# Reshaping a nanobody against a VRR-NUC domain-containing protein

The surface this nanobody covered on its target, a VRR-NUC domain-containing protein, was a strand flanked by two helices. Aromatic and aliphatic side chains lay among lysines and acidic residues.

Target sequence: MAAEKNFENRVKAYLKSKGVWYIKYWGGARFTKSGIPDLLACVNGKFVAIELKAPNGKPSELQLYTIEQIKKAGGKAFVLYPKDFNKFKEWMEHEM

Starting nanobody: QVQLQESGGGLVQAGGSLRLSCAASGSIRPLNPFGWYRQAPGKEREFVAGITHVDSPNYADSVKGRFTISRDNAKNTVYLQMNSLKPEDTAVYYCAVLRPSVSLTIDYSESRVDYWGQGTQVTVSS

Folding the sequences together gives this model.
Amino acid sequence: MAAEKNFENRVKAYLKSKGVWYIKYWGGARFTKSGIPDLLACVNGKFVAIELKAPNGKPSELQLYTIEQIKKAGGKAFVLYPKDFNKFKEWMEHEM
Amino acid sequence: QVQLQESGGGLVQAGGSLRLSCAASGSIRPLNPFGWYRQAPGKEREFVAGITHVDSPNYADSVKGRFTISRDNAKNTVYLQMNSLKPEDTAVYYCAVLRPSVSLTIDYSESRVDYWGQGTQVTVSS
Repeated sequence: MAAEKNFENRVKAYLKSKGVWYIKYWGGARFTKSGIPDLLACVNGKFVAIELKAPNGKPSELQLYTIEQIKKAGGKAFVLYPKDFNKFKEWMEHEM
Repeated sequence: QVQLQESGGGLVQAGGSLRLSCAASGSIRPLNPFGWYRQAPGKEREFVAGITHVDSPNYADSVKGRFTISRDNAKNTVYLQMNSLKPEDTAVYYCAVLRPSVSLTIDYSESRVDYWGQGTQVTVSS
């Protein structure tokens, strides 16, 4: 969706401006894993996975399971909505 | 079932510091947020501080800059460092576990609390 893509671009621009290493995970190709968050980053040596959603988007059950598994492995993963972008920037400043 | 045991309360002079601990045991989910709430005599229980599964903190305005919430991921233990204590901070402090959430931020209203601790008394003398 255009709104989600525009939000993704804002988040990516922020990460680039802070020098954060990240990739966008391409989940639509054959043989890729499902439920993987959109952005995978290394923040101060920590694995951080961010699932981006448009304001009315809901995470799938597989996305929820994946977030839980990342947490169990010692990483950080969460769903991020546009309304939380300023809190996300604050959180990133603390984590960096 | 989840059990929460607070510790670290006590009597302290105004301007002093205390560190509360909350040890959680039982069926804790990886995505459970934790909160600290307090109740002074004759008042309603109020939110003090909360922390999500990604360590995103939130504070009541009355404690911002003075209190710090943190957690030890290995021990399912949550801490509240309370600095620059005032007599109005006197209350019973409760640890709470909230329903799981995948979001960076959550609503800390008591309706979202799944489990409460027994409470620990904090008394700040002038």

Residues are numbered sequentially along each chain, not by an antibody scheme. Every structure and binding outcome here was computed rather than measured.

At the start, the binder's CDR1 loop met the helix carrying target E68 and K71. CDR2 reached target K76, F78 and W91, while CDR3 ran alongside target V79. Each trial was built on, and compared with, the best design so far, called the working design.

## Trial 1: L31M and D55I

For predicted binding, L31M with D55I was strongly detrimental. Binder L31 in CDR1 had rested against target I67, E68 and K71, and D55 in CDR2 had formed a salt bridge with target K76. Isoleucine cannot pair with that charge, but no reliable pose emerged to show which replacement mattered.

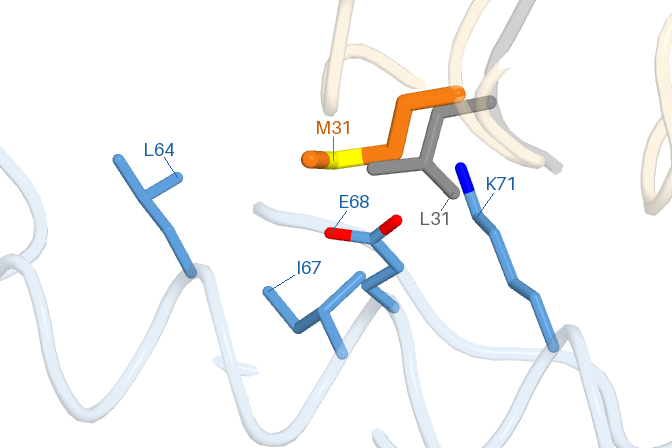
L31M beside target L64, I67, E68 and K71, with the old side chain gray, the new one orange and the target's residues blue. Dashes in these pictures mark polar contacts in a single prediction; the discussion ignores those that don't recur across predictions.

## Trial 2: R29Q and L31F

When R29Q and L31F were modeled, the complex was greatly destabilized. Glutamine removed the charge that binder R29 had paired with target E68, and phenylalanine added bulk nearby. Either could have hurt, and the variant's placement was too uncertain to tell.

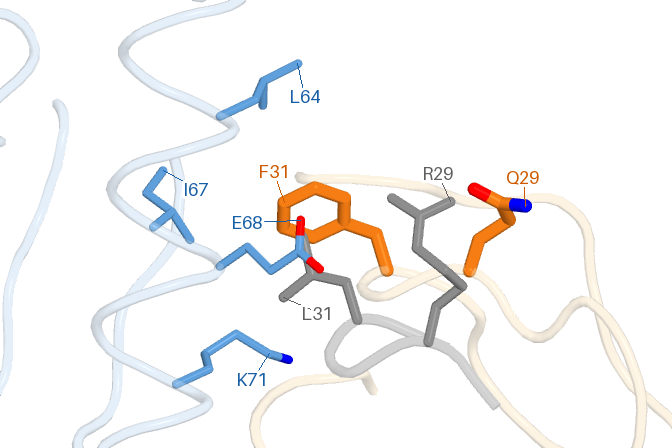
L31F and R29Q near target L64, I67, E68 and K71.

## Trial 3: L31I and T105S

For L31I with T105S, predicted binding was higher, and both were carried forward. Binder I31 kept only the contact with target E68. In CDR3, S105 retained threonine's hydrogen bond to target D84 but lost its packing on D84 and K87.

The gain may have come from neighbors settling: binder P30 formed a backbone hydrogen bond to target K71, S103 bonded to target D84, and H53 shifted its packing from target K71 to F78.

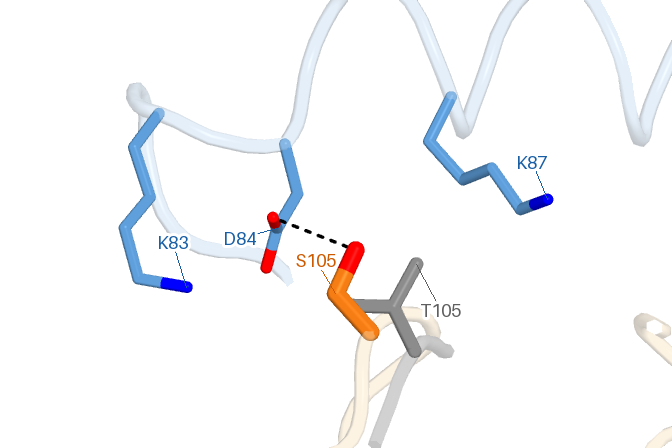
T105S near target K83, D84 and K87.

## Trial 4: S56T and L104M

The computed effect of S56T with L104M was detrimental. Binder position 56 only grazed the target with either residue. At 104, methionine kept leucine's contacts with target F78, F88 and W91 but lost K87, perhaps fitting this aromatic patch less snugly. Hydrogen bonds from binder P30 to target K71 and from H53 to the target's A77 backbone also disappeared.

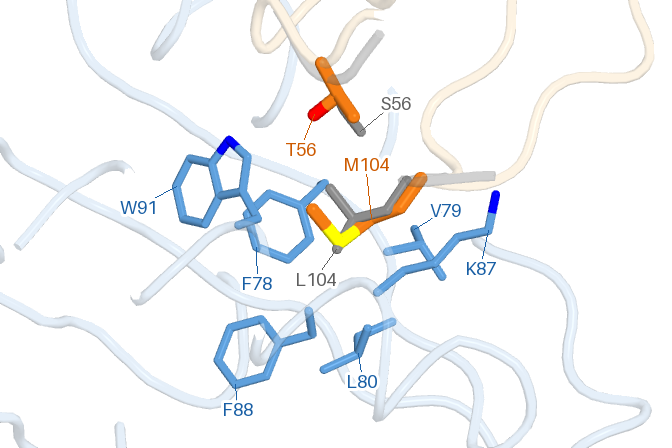
L104M and S56T with target F78, K87, F88 and W91.

## Trial 5: V54A and S103K

The variant with V54A and S103K was predicted to bind far worse. Binder V54 had nestled against target K76, F78 and W91, which the smaller alanine merely brushed. K103 reached target Y81, but gave up serine's hydrogen bond to D84 and put a positive charge near target K83. Lost packing and repulsion were both plausible costs.

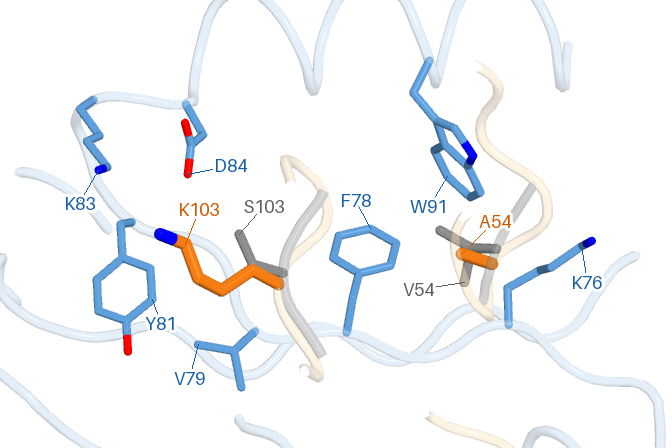
V54A and S103K with target K76, F78, Y81, K83, D84 and W91.

## Trial 6: P30I and S103H

With P30I and S103H in the binder, predicted affinity fell sharply. P30 had sat against target E68, K71 and K72, and S103 had bonded to target D84. Losing proline's rigidity might have loosened CDR1, but there was no dependable pose to check.

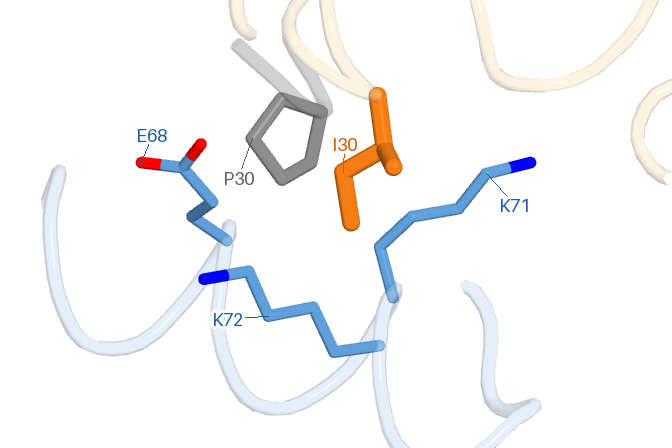
P30I near target E68, K71 and K72.

## Trial 7: P57T and N58D

For modeled binding, P57T with N58D was beneficial, and both joined the working design. Binder T57 preserved proline's backbone hydrogen bond to target K87. N58 had made no lasting contact, whereas D58 formed a salt bridge with that same lysine. The charge pair may have outweighed the loss of binder S103's bond to target D84.

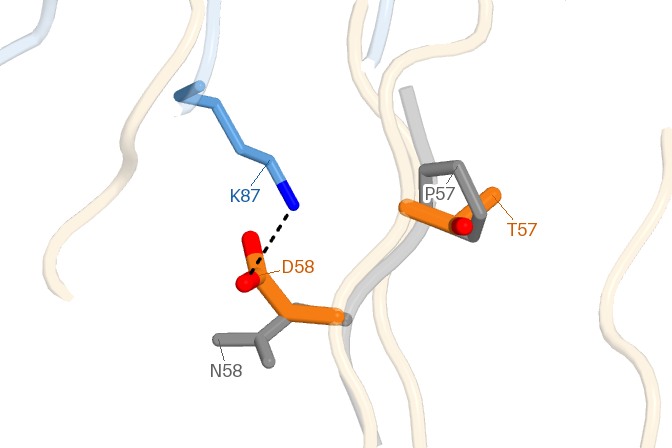
P57T and N58D beside target K87.

## Trial 8: S56Y and V113A

Modeling S56Y with V113A stabilized the complex, and both were kept. Where serine had scarcely reached the target, binder Y56 lay against K87, E90 and W91 and hydrogen-bonded to E90. Tyrosine suits such a site, offering a ring for packing and a hydroxyl for the acid.

Binder position 113 had no steady contact before or after, so tyrosine was the likelier contributor. The gain came even though binder T57 and D58 lost their links to target K87.

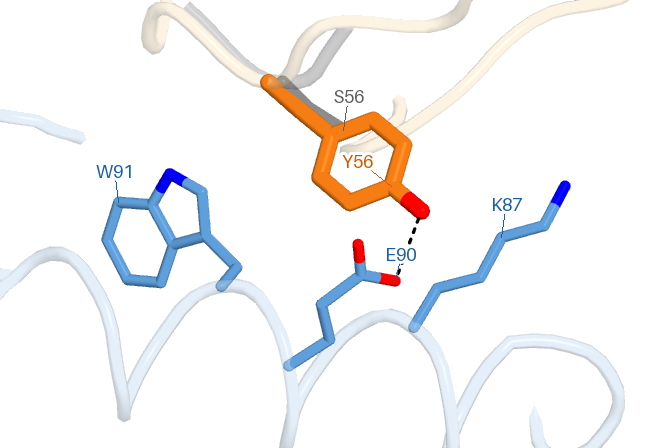
S56Y with target K87, E90 and W91.

## Trial 9: D55F and S105L

For D55F with S105L, computed binding was much lower. Binder D55 had paired with target K76, while S105 by now only skimmed target D84 and K87. Both replacements put larger, greasy groups beside charges, a possible mismatch, though no trustworthy pose resulted.

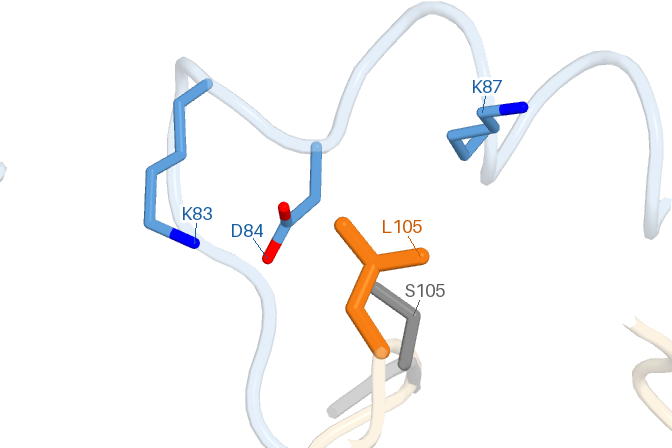
S105L near target K83, D84 and K87.

## Trial 10: D55N and Y56L

The effect of D55N with Y56L on predicted binding was strongly unfavorable. Binder N55, similar to aspartate in shape but uncharged, lost the salt bridge to target K76. L56 still touched target K87 and W91 but no longer E90. Binder D58 regained its salt bridge with target K87, which apparently could not compensate.

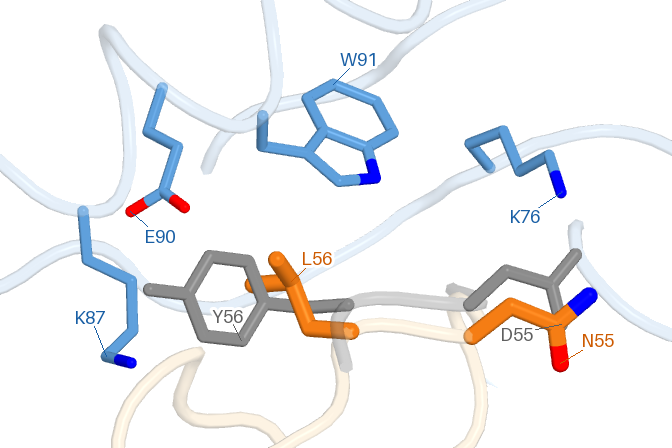
Y56L and D55N with target K76, K87, E90 and W91.

## Trial 11: V102M and L104I

The variant carrying V102M and L104I bound far worse in the model. Binder M102 kept valine's packing on target L64, I67 and V79 and its backbone hydrogen bond with V79, and also reached P59. L104 had touched target F78, L80, K87, F88 and W91, but I104 held only F78 and F88. Branching closer to the backbone may have shortened its reach.

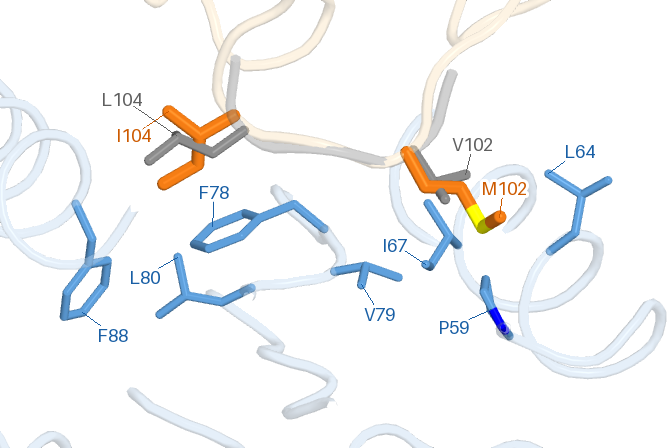
V102M and L104I with target P59, L64, I67, F78, V79, L80 and F88.

## Trial 12: V102I and L104F

When V102I and L104F went into the binder, predicted affinity fell. I102 kept valine's contacts and added target P59. F104 kept all of leucine's and added a backbone hydrogen bond with target V79. These contacts did not explain the decline, although binder Y56 did lose its bond to target E90.

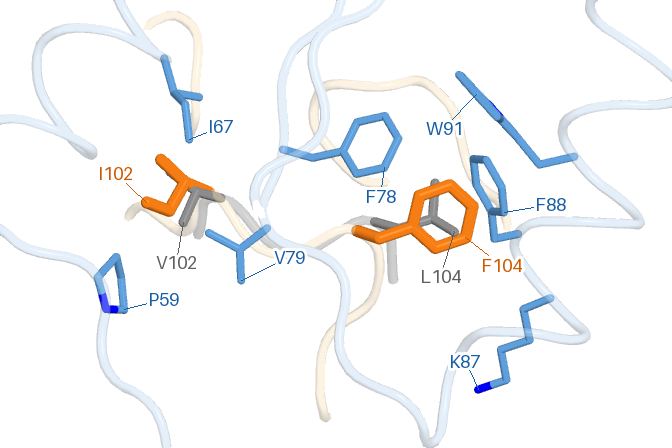
L104F and V102I with target P59, I67, F78, V79, K87, F88 and W91.

## Trial 13: Y56L and L104I

For computed binding, Y56L with L104I was severely detrimental. Binder L56 again lost target E90. I104 held target F78, F88 and W91 and gained D84 and a backbone bond with V79, but let go of L80 and K87. Touching the aromatic residues was apparently not enough.

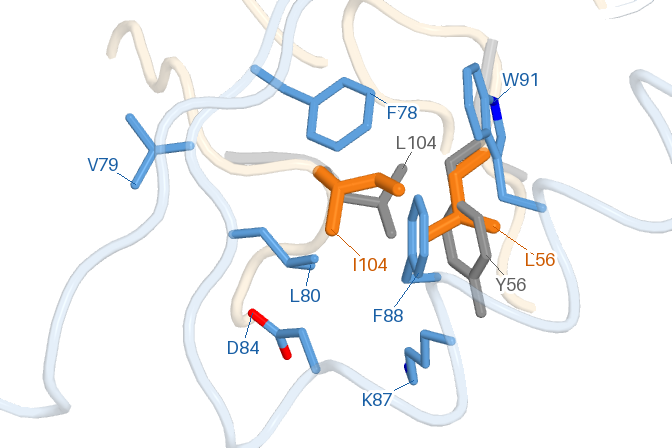
L104I and Y56L with target F78, V79, L80, D84, K87, F88 and W91.

## Trial 14: P30S and L104Y

When P30S and L104Y were modeled, the complex became far less stable. Serine removed the proline ring that had leaned on the target helix at E68, K71 and K72. Tyrosine brought bulk and a hydroxyl to leucine's largely nonpolar site. Without a credible pose, both remained only possible causes.

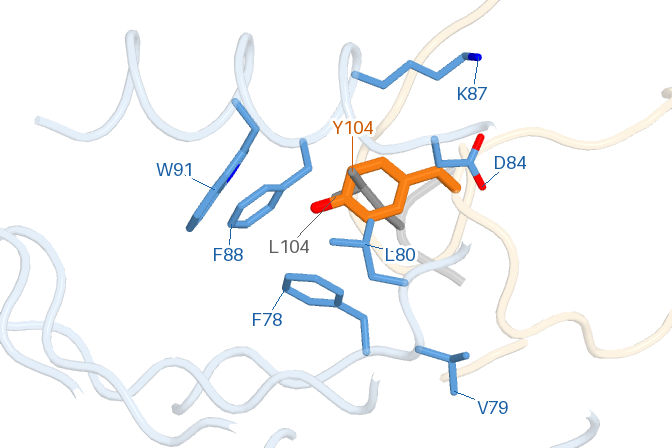
L104Y near target F78, L80, K87, F88 and W91.

## Trial 15: Y56L and S105Q

For Y56L with S105Q, predicted binding was far lower. Unlike serine, binder Q105 packed against target D84 and K87 and hydrogen-bonded to D84 and the K83 backbone. However, L56 lost target E90, binder V54 lost target F78, and binder L104 lost target W91. New polar contacts seemed a poor exchange for these.

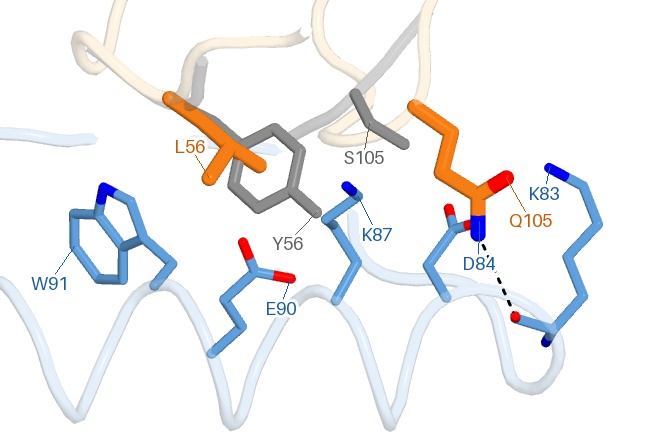
Y56L and S105Q with target K83, D84, K87, E90 and W91.

## Trial 16: D55H and L104H

The modeled effect of D55H with L104H was highly detrimental. Histidine removed the binder's negative charge opposite target K76 and put a polar ring where leucine had met target F78, F88 and W91. Both looked like chemical mismatches, but the pose was too uncertain to confirm either.

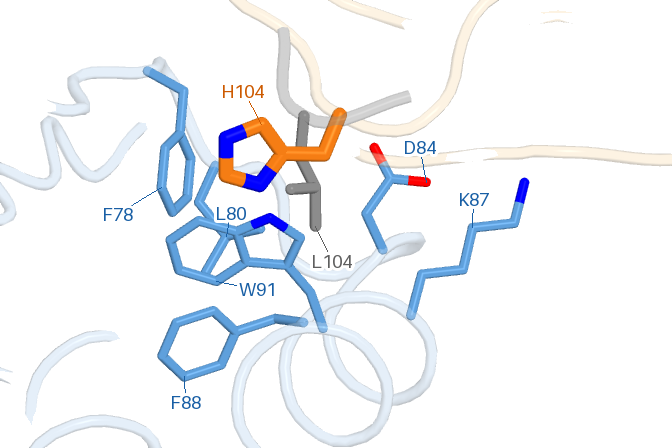
L104H, laid onto the earlier design's pose, with target F78, L80, D84, K87, F88 and W91.

## Trial 17: R29K and Y56F

The variant with R29K and Y56F was predicted to bind much worse. Binder K29 kept its charge but hardly reached target E68, losing arginine's salt bridge. F56 preserved tyrosine's packing on target K87, E90 and W91 but had no hydroxyl to bond with E90. Each conservative replacement thus removed a polar link, and their costs could not be separated.

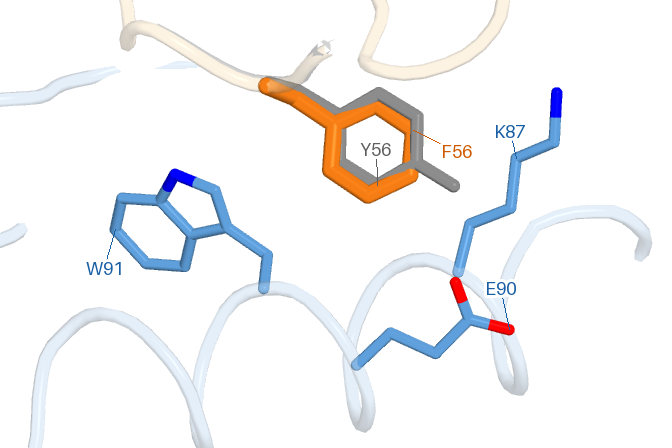
Y56F beside target K87, E90 and W91.

## What this target wants

The best design came from trial 8 and carried L31I, S56Y, P57T, N58D, T105S and V113A. Its predicted binding was far better than the start's, with moderate confidence in the interface.

Final nanobody: QVQLQESGGGLVQAGGSLRLSCAASGSIRPINPFGWYRQAPGKEREFVAGITHVDYTDYADSVKGRFTISRDNAKNTVYLQMNSLKPEDTAVYYCAVLRPSVSLSIDYSESRADYWGQGTQVTVSS

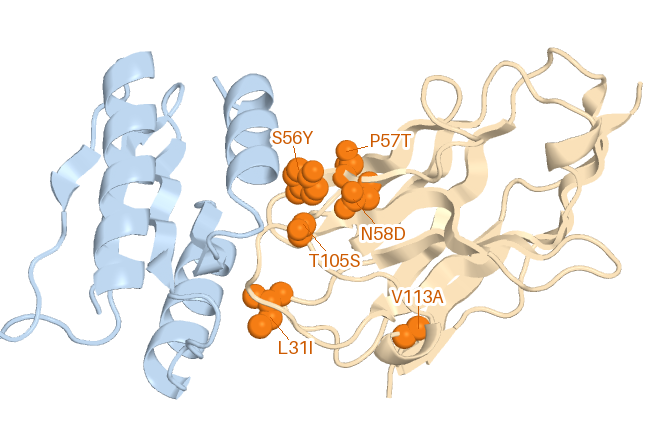
The whole final complex, with the target pale blue, the binder pale orange and side chains that differ from the start as orange spheres.

Replacements always came in pairs, so preferences at single positions are inferences. At the center, the predictions favored medium-sized aliphatic side chains on the binder: V54 and L104 against the target's patch around F78 and W91, and V102 against target L64, I67 and V79. Binder H53 added packing and hydrogen bonds involving the backbone.

Around that center, they favored arginine at binder position 29 for target E68, proline at 30 against the helix, aspartate at 55 for target K76, and tyrosine at 56 for target E90 and W91. Isoleucine at 31 and a small serine at 105 also accompanied a predicted gain.

The predictions argued against removing the charge at 55, dropping the tyrosine at 56, shrinking V54, or placing a positive charge near target K83. Every variant that replaced L104 also fared worse, even when it gained contacts.